# A nanobody against an MmcQ-like protein, swap by swap

Our target was an MmcQ-like protein from Clostridiaceae: MSENYRDMIIGHALSKKRAVSSFPFDDTTEVFKVSGRIFMLVNKEEPFEISLKCDPQRAVELRSMFGFIRPGYHLNKKHWITVAVEGSMGIGFYEELIDHSYQQVVNKLTKSEKDELRDTE

Our starting binder was this nanobody: QVQLQESGGGLVQAGDSLRLSCAASGRTFPLSTMGWFRQAPGKEREFVAASWFTTDYADSVKGRFTISRNNAKNTVYLQMNSLKPEDTAVYYCVASNVYSVRDLRDGVGEYYWGQGTQVTVSS

Co-folded model of the target and the binder:
Amino acid sequence: MSENYRDMIIGHALSKKRAVSSFPFDDTTEVFKVSGRIFMLVNKEEPFEISLKCDPQRAVELRSMFGFIRPGYHLNKKHWITVAVEGSMGIGFYEELIDHSYQQVVNKLTKSEKDELRDTE
Amino acid sequence: QVQLQESGGGLVQAGDSLRLSCAASGRTFPLSTMGWFRQAPGKEREFVAASWFTTDYADSVKGRFTISRNNAKNTVYLQMNSLKPEDTAVYYCVASNVYSVRDLRDGVGEYYWGQGTQVTVSS
């Protein structure tokens, strides 16, 4: 797996407004949050995989279409997918799914949290 | 193959609204990026809006136009509010093998185009 794709995916996730990352569980799983809520997890080890929040109905569609997409490992399987990052897909594919995950999380924030997010321009 | 049929165009006054519809058939509609482009007389075709898991809009229509989808009906819509004479164009529905609204906007990949529907906005 290309290190370039790893860097691009992590960079894209951190470019989202008020996105932060940390290693809250161990030194191998990087967790990305907005307003305290997880929107992406990345395994440090091979194979390079990312876990993303996804609309449940859309998640079923993605898994039926792509063999490299599975239900979220150790996560709510209805709302999370795990995506193996393969060289056959362009970077835009992963960026789109990251943005979707970020928006799914932002949509569930409280009004106060949403207002705080907008104010930080 | 993907077949696209637009409807909803017409002649309206500045400030009016129109809703364009594009019915699609084929396996890729619910999972592929779809969008709208437009072409005014004497100008190149330009991006208007795109939808897959996210949405994007040309700056000239942002805040006035809304793209939406009904996957159960294999239909994508473009709600056009506060229309201006500058919006006069043939509007084309597109579907693609592209799995990114950014890539569709940037012209990356192969596109399937509808026949187009005329929108004319008189002052």
């Amino acid at each position: 797996m290309s290190e370039n794709y790893r860097d691009m995916i992590i960079g894209h996730a951190l470019s989202k407004k008020r996105a932060v990352s940390s290693f809250p569980f161990d030194d191998t799983t990087e967790v990305f949050k907005v307003s305290g809520r997880i929107f992406m997890l990345v395994n440090k080890e091979e194979p390079f995989e990312i876990s993303l929040k996804c609309d449940p109905q859309r998640a079923v569609e993605l898994r039926s279409m792509f063999g490299f997409i599975r239900p979220g490992y150790h996560l709510n399987k209805k709302h999370w997918i795990t995506v193996a990052v393969e060289g056959s897909m362009g970077i835009g594919f992963y960026e789109e799914l990251i943005d979707h995950s970020y928006q799914q999380v932002v949509n569930k924030l409280t009004k106060s949290e949403k207002d705080e997010l907008r104010d930080t321009e | 193959q993907v077949q696209l049929q637009e409807s909803g165009g017409g002649l309206v006054q500045a400030g009016d609204s129109l809703r364009l519809s594009c019915a699609a058939s084929g396996r890729t509609f619910p999972l592929s990026t779809m969008g709208w482009f437009r072409q005014a007389p004497g100008k190149e075709r330009e991006f208007v809006a795109a939808s897959w898991f996210t949405t994007d809009y040309a700056d000239s229509v942002k805040g006035r136009f809304t793209i939406s989808r009904n996957n159960a009906k294999n239909t994508v819509y473009l709600q056009m509010n506060s229309l201006k004479p500058e919006d006069t164009a043939v509007y084309y529905c597109v579907a693609s093998n592209v799995y990114s609204v950014r890539d569709l906007r940037d012209g990356v990949g192969e596109y399937y185009w509808g026949q187009g529907t005329q929108v004319t906005v008189s002052s």

Residues are numbered sequentially along each chain, without an antibody scheme. Every structure here, and every gain, loss or tie in binding, was computed rather than measured.

The site was mostly helical. The target offered a hydrophobic patch of L62, M65, F66, M89, F93 and L97, along with G92 and the charged or polar R58, E61, E95, E96, D99 and H100.

The binder met it with all three loops. In CDR1, L31 lay against target E61 and M65. In CDR2, W52 and F53 covered hydrophobic surface, while F53 and T54 hydrogen-bonded to target E96. In CDR3, Y99 rested on the patch, S100 touched target G92, V101 made a backbone hydrogen bond with target E96, and R102 paired with target E95.

Each mutant was made from, and compared with, the best design so far, which I'll call the working design.

## The CDR3 contacts

We began with Y99→G, and the binder was predicted to grip the target far more loosely. The tyrosine had lain against target M65, F66, M89 and F93; with glycine, no reliable pose emerged. Removing the ring probably uncovered that patch and made the loop floppier. The starting nanobody remained the working design.

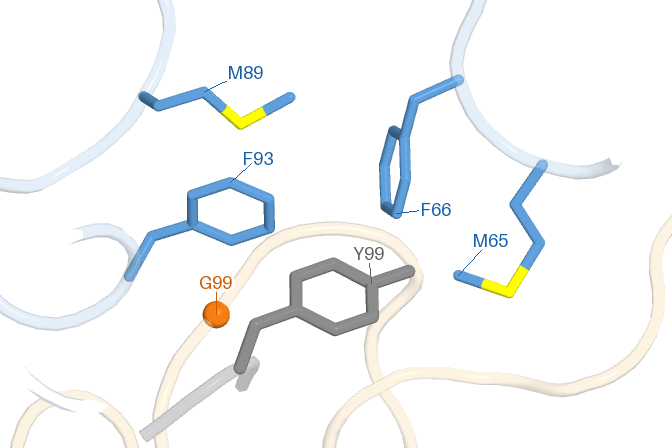
Y99→G beside target M65, F66, M89 and F93, with the old side chain in gray, the new residue in orange and the target's residues in blue. Each close-up shows one of several predicted models, with close polar atoms joined by dashes; the text goes by what most predictions agree on, which may be fewer bonds.

Next came R102→K. The predicted effect on the binder's hold? Neither tighter nor looser. Arginine had formed a salt bridge with target E95, whereas lysine kept the charge but found no lasting partner. That particular bridge therefore seemed dispensable, though the swap was not adopted here.

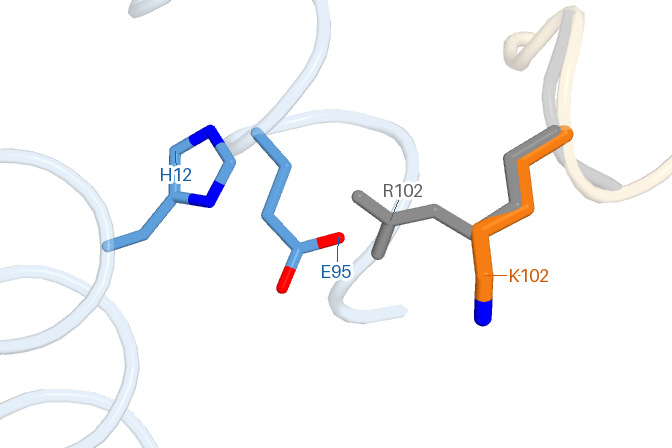
R102→K, shown with target H12 and E95.

## CDR2 and the neighboring loops

For F53→Y, the computed verdict was destabilizing for binding. Phenylalanine had nestled among target R58, L62, E96, L97 and H100. Tyrosine kept those neighbors, reached target C54, and added hydrogen bonds involving target R58 and H100. So extra contacts did not guarantee a gain. Perhaps the hydroxyl was costly to bury, or crowded the pocket.

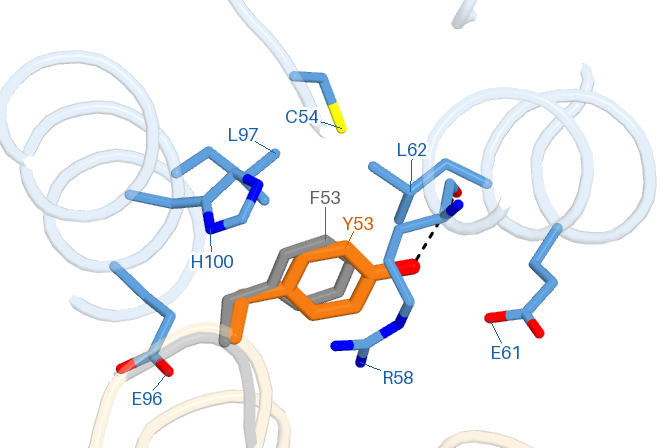
F53→Y among target C54, R58, L62, E96, L97 and H100.

Once T28→I was made, the modelled grip was looser than the working design's. Neither side chain at this CDR1 position touched the target consistently. Binder W52 lost its contact with target L97, but the contacts offered no clear explanation.

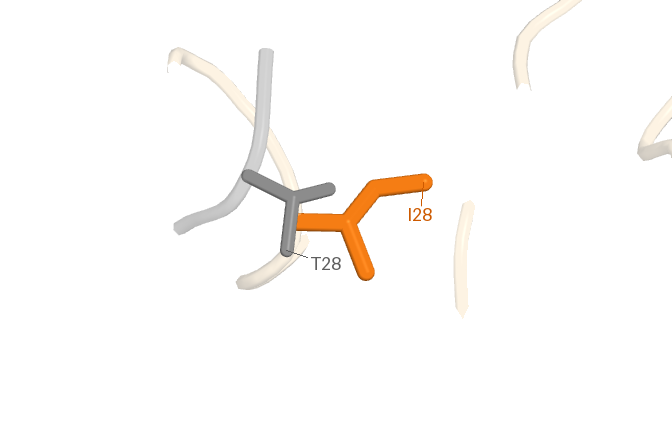
T28→I, with no target residue near enough to be drawn.

With Y99→V, the expected hold was much looser. Where tyrosine had spanned target M65, F66, M89 and F93, the valine mutant could not be placed with confidence. Hydrophobicity alone was apparently insufficient, perhaps because valine lacked the ring's reach and flat face.

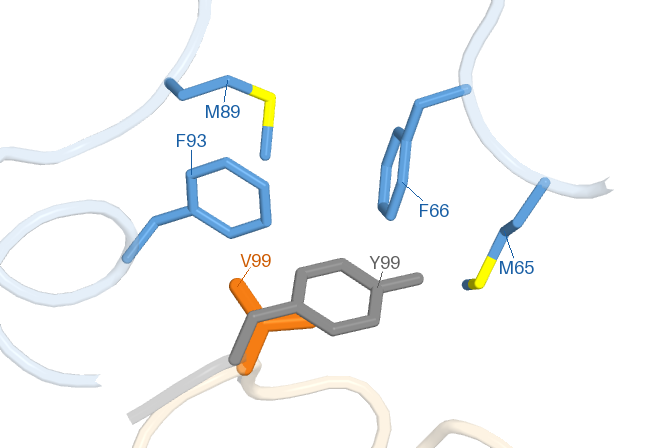
Y99→V beside target M65, F66, M89 and F93.

The swap E110→Y was predicted to destabilize binding. This CDR3 position made no regular target contact before or after. Binder W52 again slipped off target L97, but the cause of the decline remained unclear.

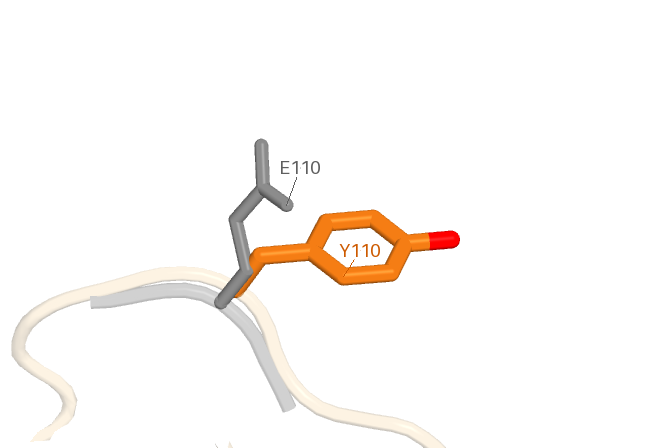
E110→Y, with no target residue within drawing distance.

After F53→E, the binder was expected to grip far more loosely. Phenylalanine's packing gave way to an uncertain pose. A likely reason was that glutamate brought a negative charge into a pocket lined by target L62 and L97, right beside the acidic E96.

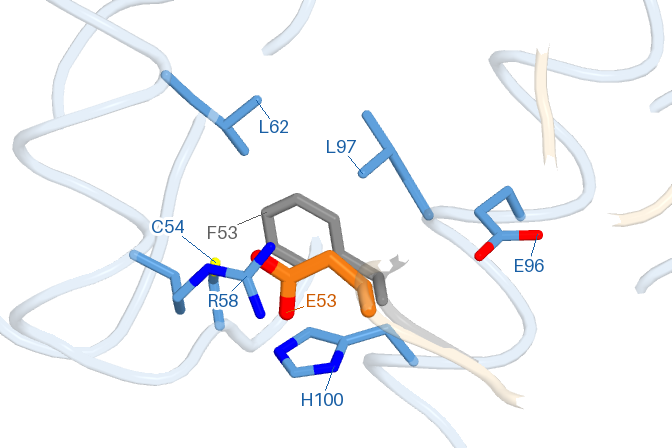
The F53→E mutant laid onto the earlier design's pose, with target R58, L62, E96, L97 and H100.

## The polar edges, at CDR3 and CDR1

Then came R102→L, and the computed hold was much looser. Leucine could not reproduce the salt bridge to target E95, and no convincing pose was found. Since lysine had been tolerated without that bridge, the loss of positive charge seemed the likelier problem.

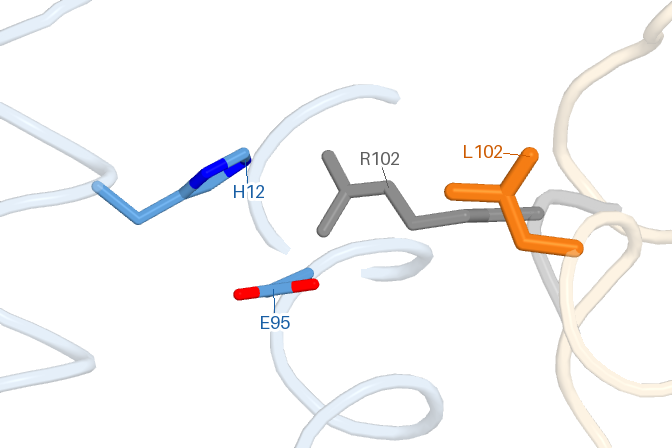
R102→L near target H12 and E95.

For L31→V, the predicted verdict was neutral. The shorter valine gave up leucine's contacts with target E61 and M65, suggesting that they contributed little. Binder W52 also lost target L97, so that loss alone was a poor explanation for the earlier declines. The working design stayed unchanged.

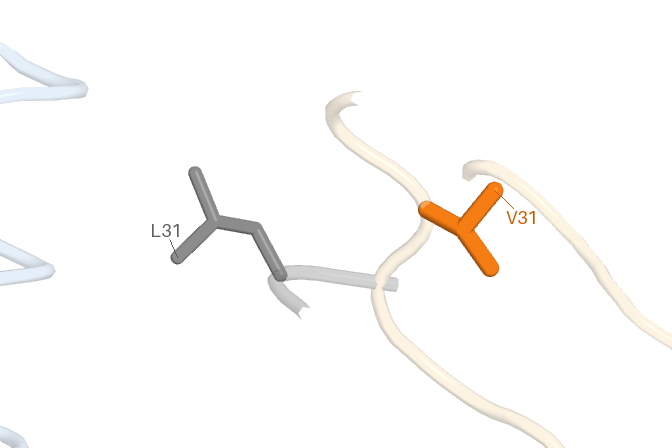
L31→V, with the old binder laid onto the new pose and no target residue close enough to draw.

With R102→H in place, the binder was modelled to grip far more loosely. The salt bridge to target E95 disappeared, and histidine made no persistent contact instead. Shorter than lysine and mostly uncharged at neutral pH, it was probably a poor match for this acidic stretch of the target.

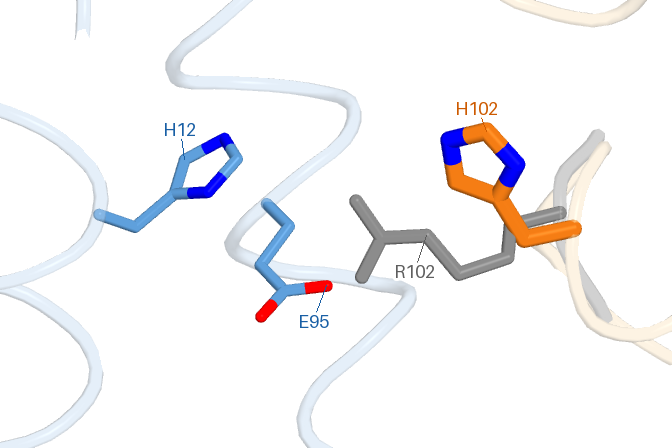
R102→H alongside target H12 and E95.

And R102→F? Its predicted hold was much looser. The pairing with target E95 was gone, and the complex had no dependable arrangement. Among the residues tried here, only arginine and lysine were tolerated, pointing to a preference for a flexible, positive side chain.

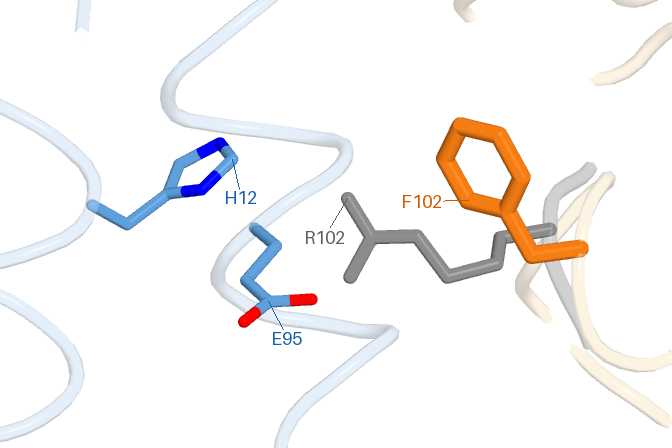
R102→F, shown with target H12 and E95.

## Across the three loops

The combination L31→G + W52→D + F53→A was computed to be strongly destabilizing for binding. The original side chains had covered much of the site, including target L62, M65, F93 and L97, and without them no trustworthy pose emerged. Lost hydrophobic packing was a plausible cause, but no single swap could be blamed.

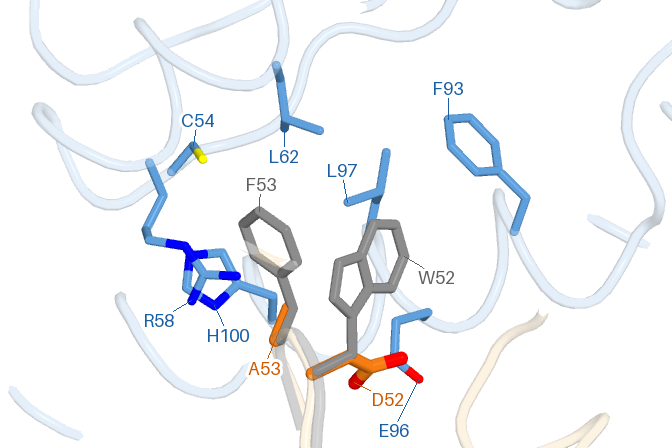
F53→A and W52→D, with the mutant laid onto the earlier design's pose beside target R58, L62, F93, E96, L97 and H100.

Once D103→H was made, the predicted grip loosened. Aspartate and histidine each only grazed target G92, and binder W52 lost touch with target L97. These small differences did not explain the result.

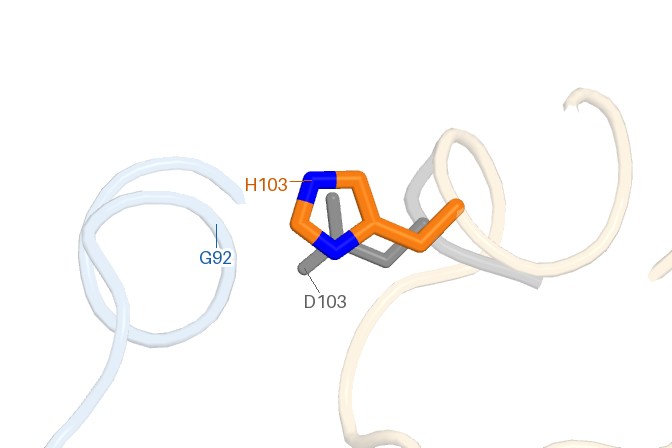
D103→H next to target G92.

The next mutant combined L31→V + F53→L + R102→K, and its modelled hold was tighter. Binder L53 kept phenylalanine's contacts with target R58, E96, L97 and H100, gave up L62, and added a backbone hydrogen bond with H100. Binder W52 traded target L97 for L62, while T54 gained target H100 and Y99 lost target M89. Binder V31 only brushed the surface, and K102 had no stable partner.

Perhaps the smaller leucine let CDR2 settle differently. But although the other two swaps had each been neutral, F53→L was never tried alone, so the credit belonged to the combination. All three were carried forward as the new working design.

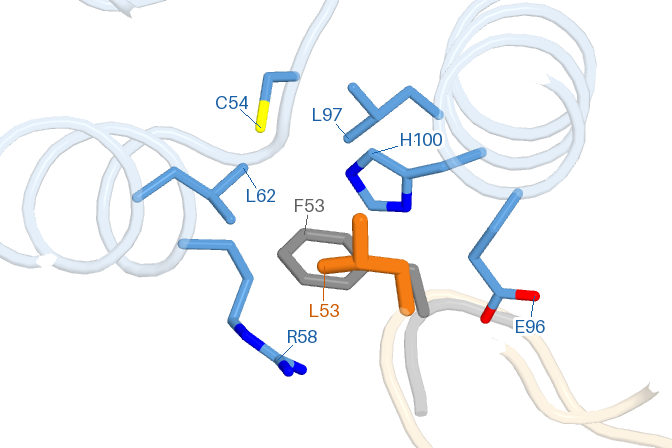
F53→L among target C54, R58, L62, E96, L97 and H100.

## The CDR2 pocket and the hydrophobic patch

On that background, L53→Y was predicted to be strongly destabilizing for binding. Leucine had fitted against target R58, E96, L97 and H100, whereas the tyrosine mutant had no well-defined pose. Tyrosine had now fared poorly in both backgrounds, consistent with a pocket that disfavored its length or its polar tip.

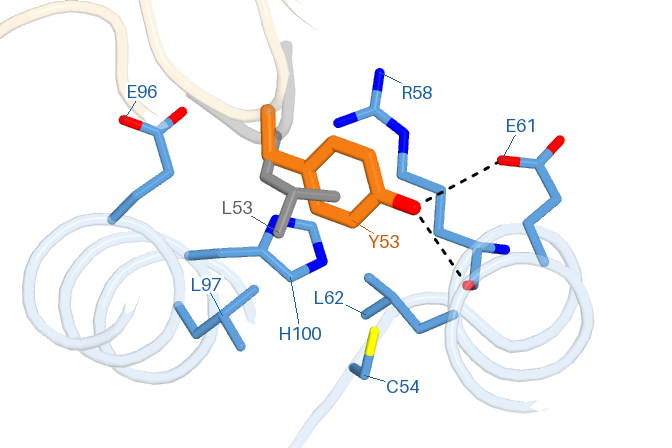
L53→Y with target C54, R58, E61, L62, E96, L97 and H100.

With Y99→A, the binder was expected to grip much more loosely than the working design. Alanine still touched target F93 but no longer reached M65 or F66. Over in CDR2, binder L53 lost its hydrogen bond with target H100, and T54 lost its packing there. The tyrosine may thus have helped seat the whole binder.

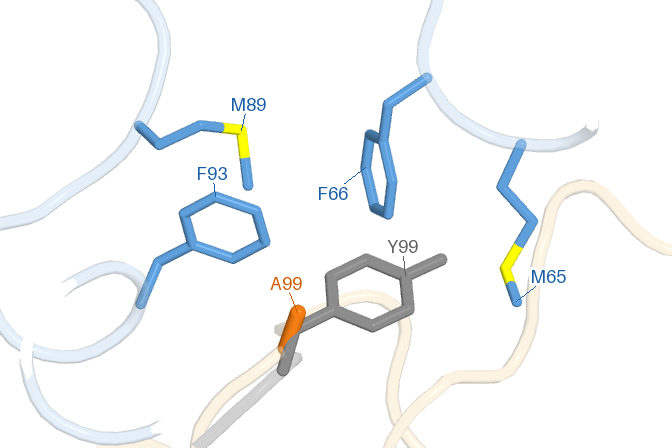
Y99→A beside target M65, F66, M89 and F93.

Then came Y99→R. The computed effect? A far looser hold. The ring's contacts with target M65, F66 and F93 gave way to an unresolved pose. Arginine had length, but its charged tip presumably suited this oily surface poorly.

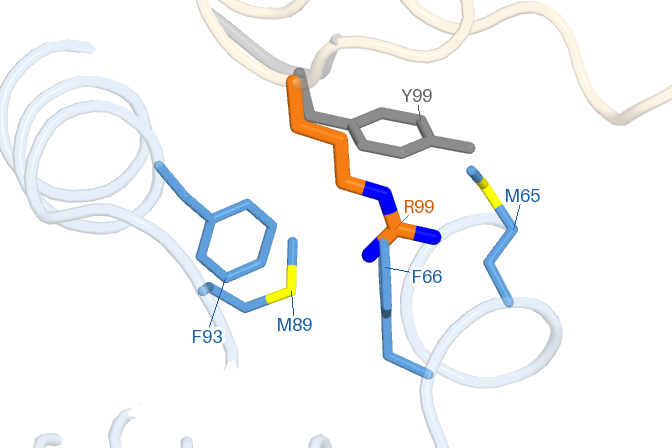
The Y99→R mutant laid onto the earlier design's pose, with target M65, F66, M89 and F93.

For T54→I, the predicted verdict was stabilizing for binding. Isoleucine gave up threonine's side-chain hydrogen bond to target E96, yet kept the backbone bond and the packing against E96, D99 and H100. An exposed hydrogen bond competes with water and may be worth little, while the larger side chain may have covered the nonpolar parts of these residues better. This swap joined the working design.

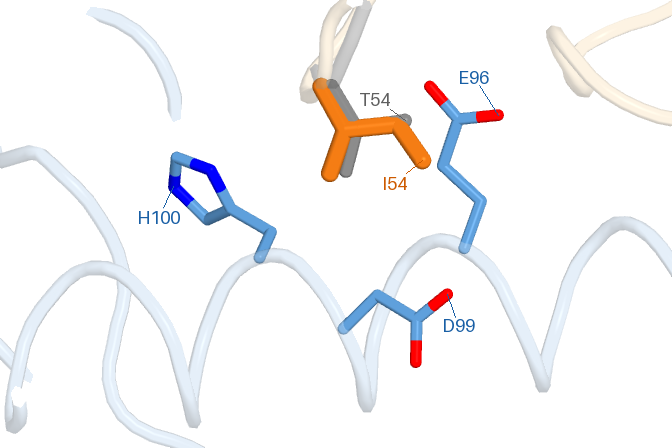
T54→I against target E96, D99 and H100.

## The whole interface

The best design overall carried L31→V + F53→L + T54→I + R102→K: QVQLQESGGGLVQAGDSLRLSCAASGRTFPVSTMGWFRQAPGKEREFVAASWLITDYADSVKGRFTISRNNAKNTVYLQMNSLKPEDTAVYYCVASNVYSVKDLRDGVGEYYWGQGTQVTVSS

It was predicted to bind far better than the starting nanobody, and its interface was modelled with confidence.

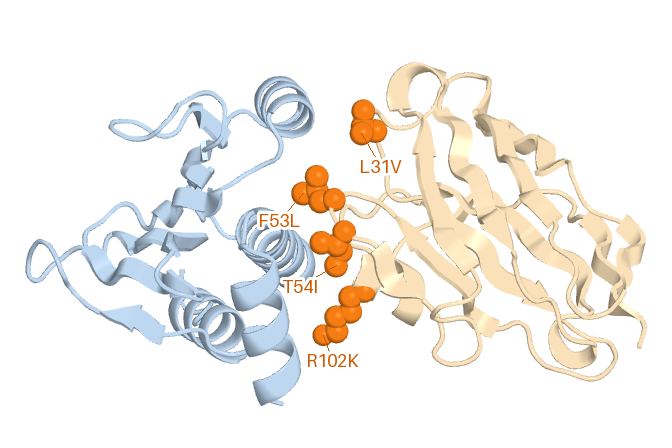
The whole final complex, with the target in pale blue, the binder in pale orange and the side chains that differ from the start as orange spheres.

So what did this target want from a binder? The predictions favored an interface carried by binder positions 52 to 54 and 99, with backbone hydrogen bonds from 53, 54 and 101 to target E96. At 99, they favored the aromatic tyrosine over small or charged replacements. At 53, they favored a nonpolar side chain, leucine in the best combination, and at 54, isoleucine over threonine. Binder W52 ended up against target L62, F93 and E96, though it was never tested alone.

At the edges, binder position 31 tolerated valine, and 102 appeared to need a positive charge even without a lasting salt bridge. The predictions argued against tyrosine or glutamate at 53, uncharged residues at 102, and stripping several hydrophobic contacts at once. Nor did they reward the bulkier side chains tried at 28, 103 and 110, where the binder had little or no contact with the target.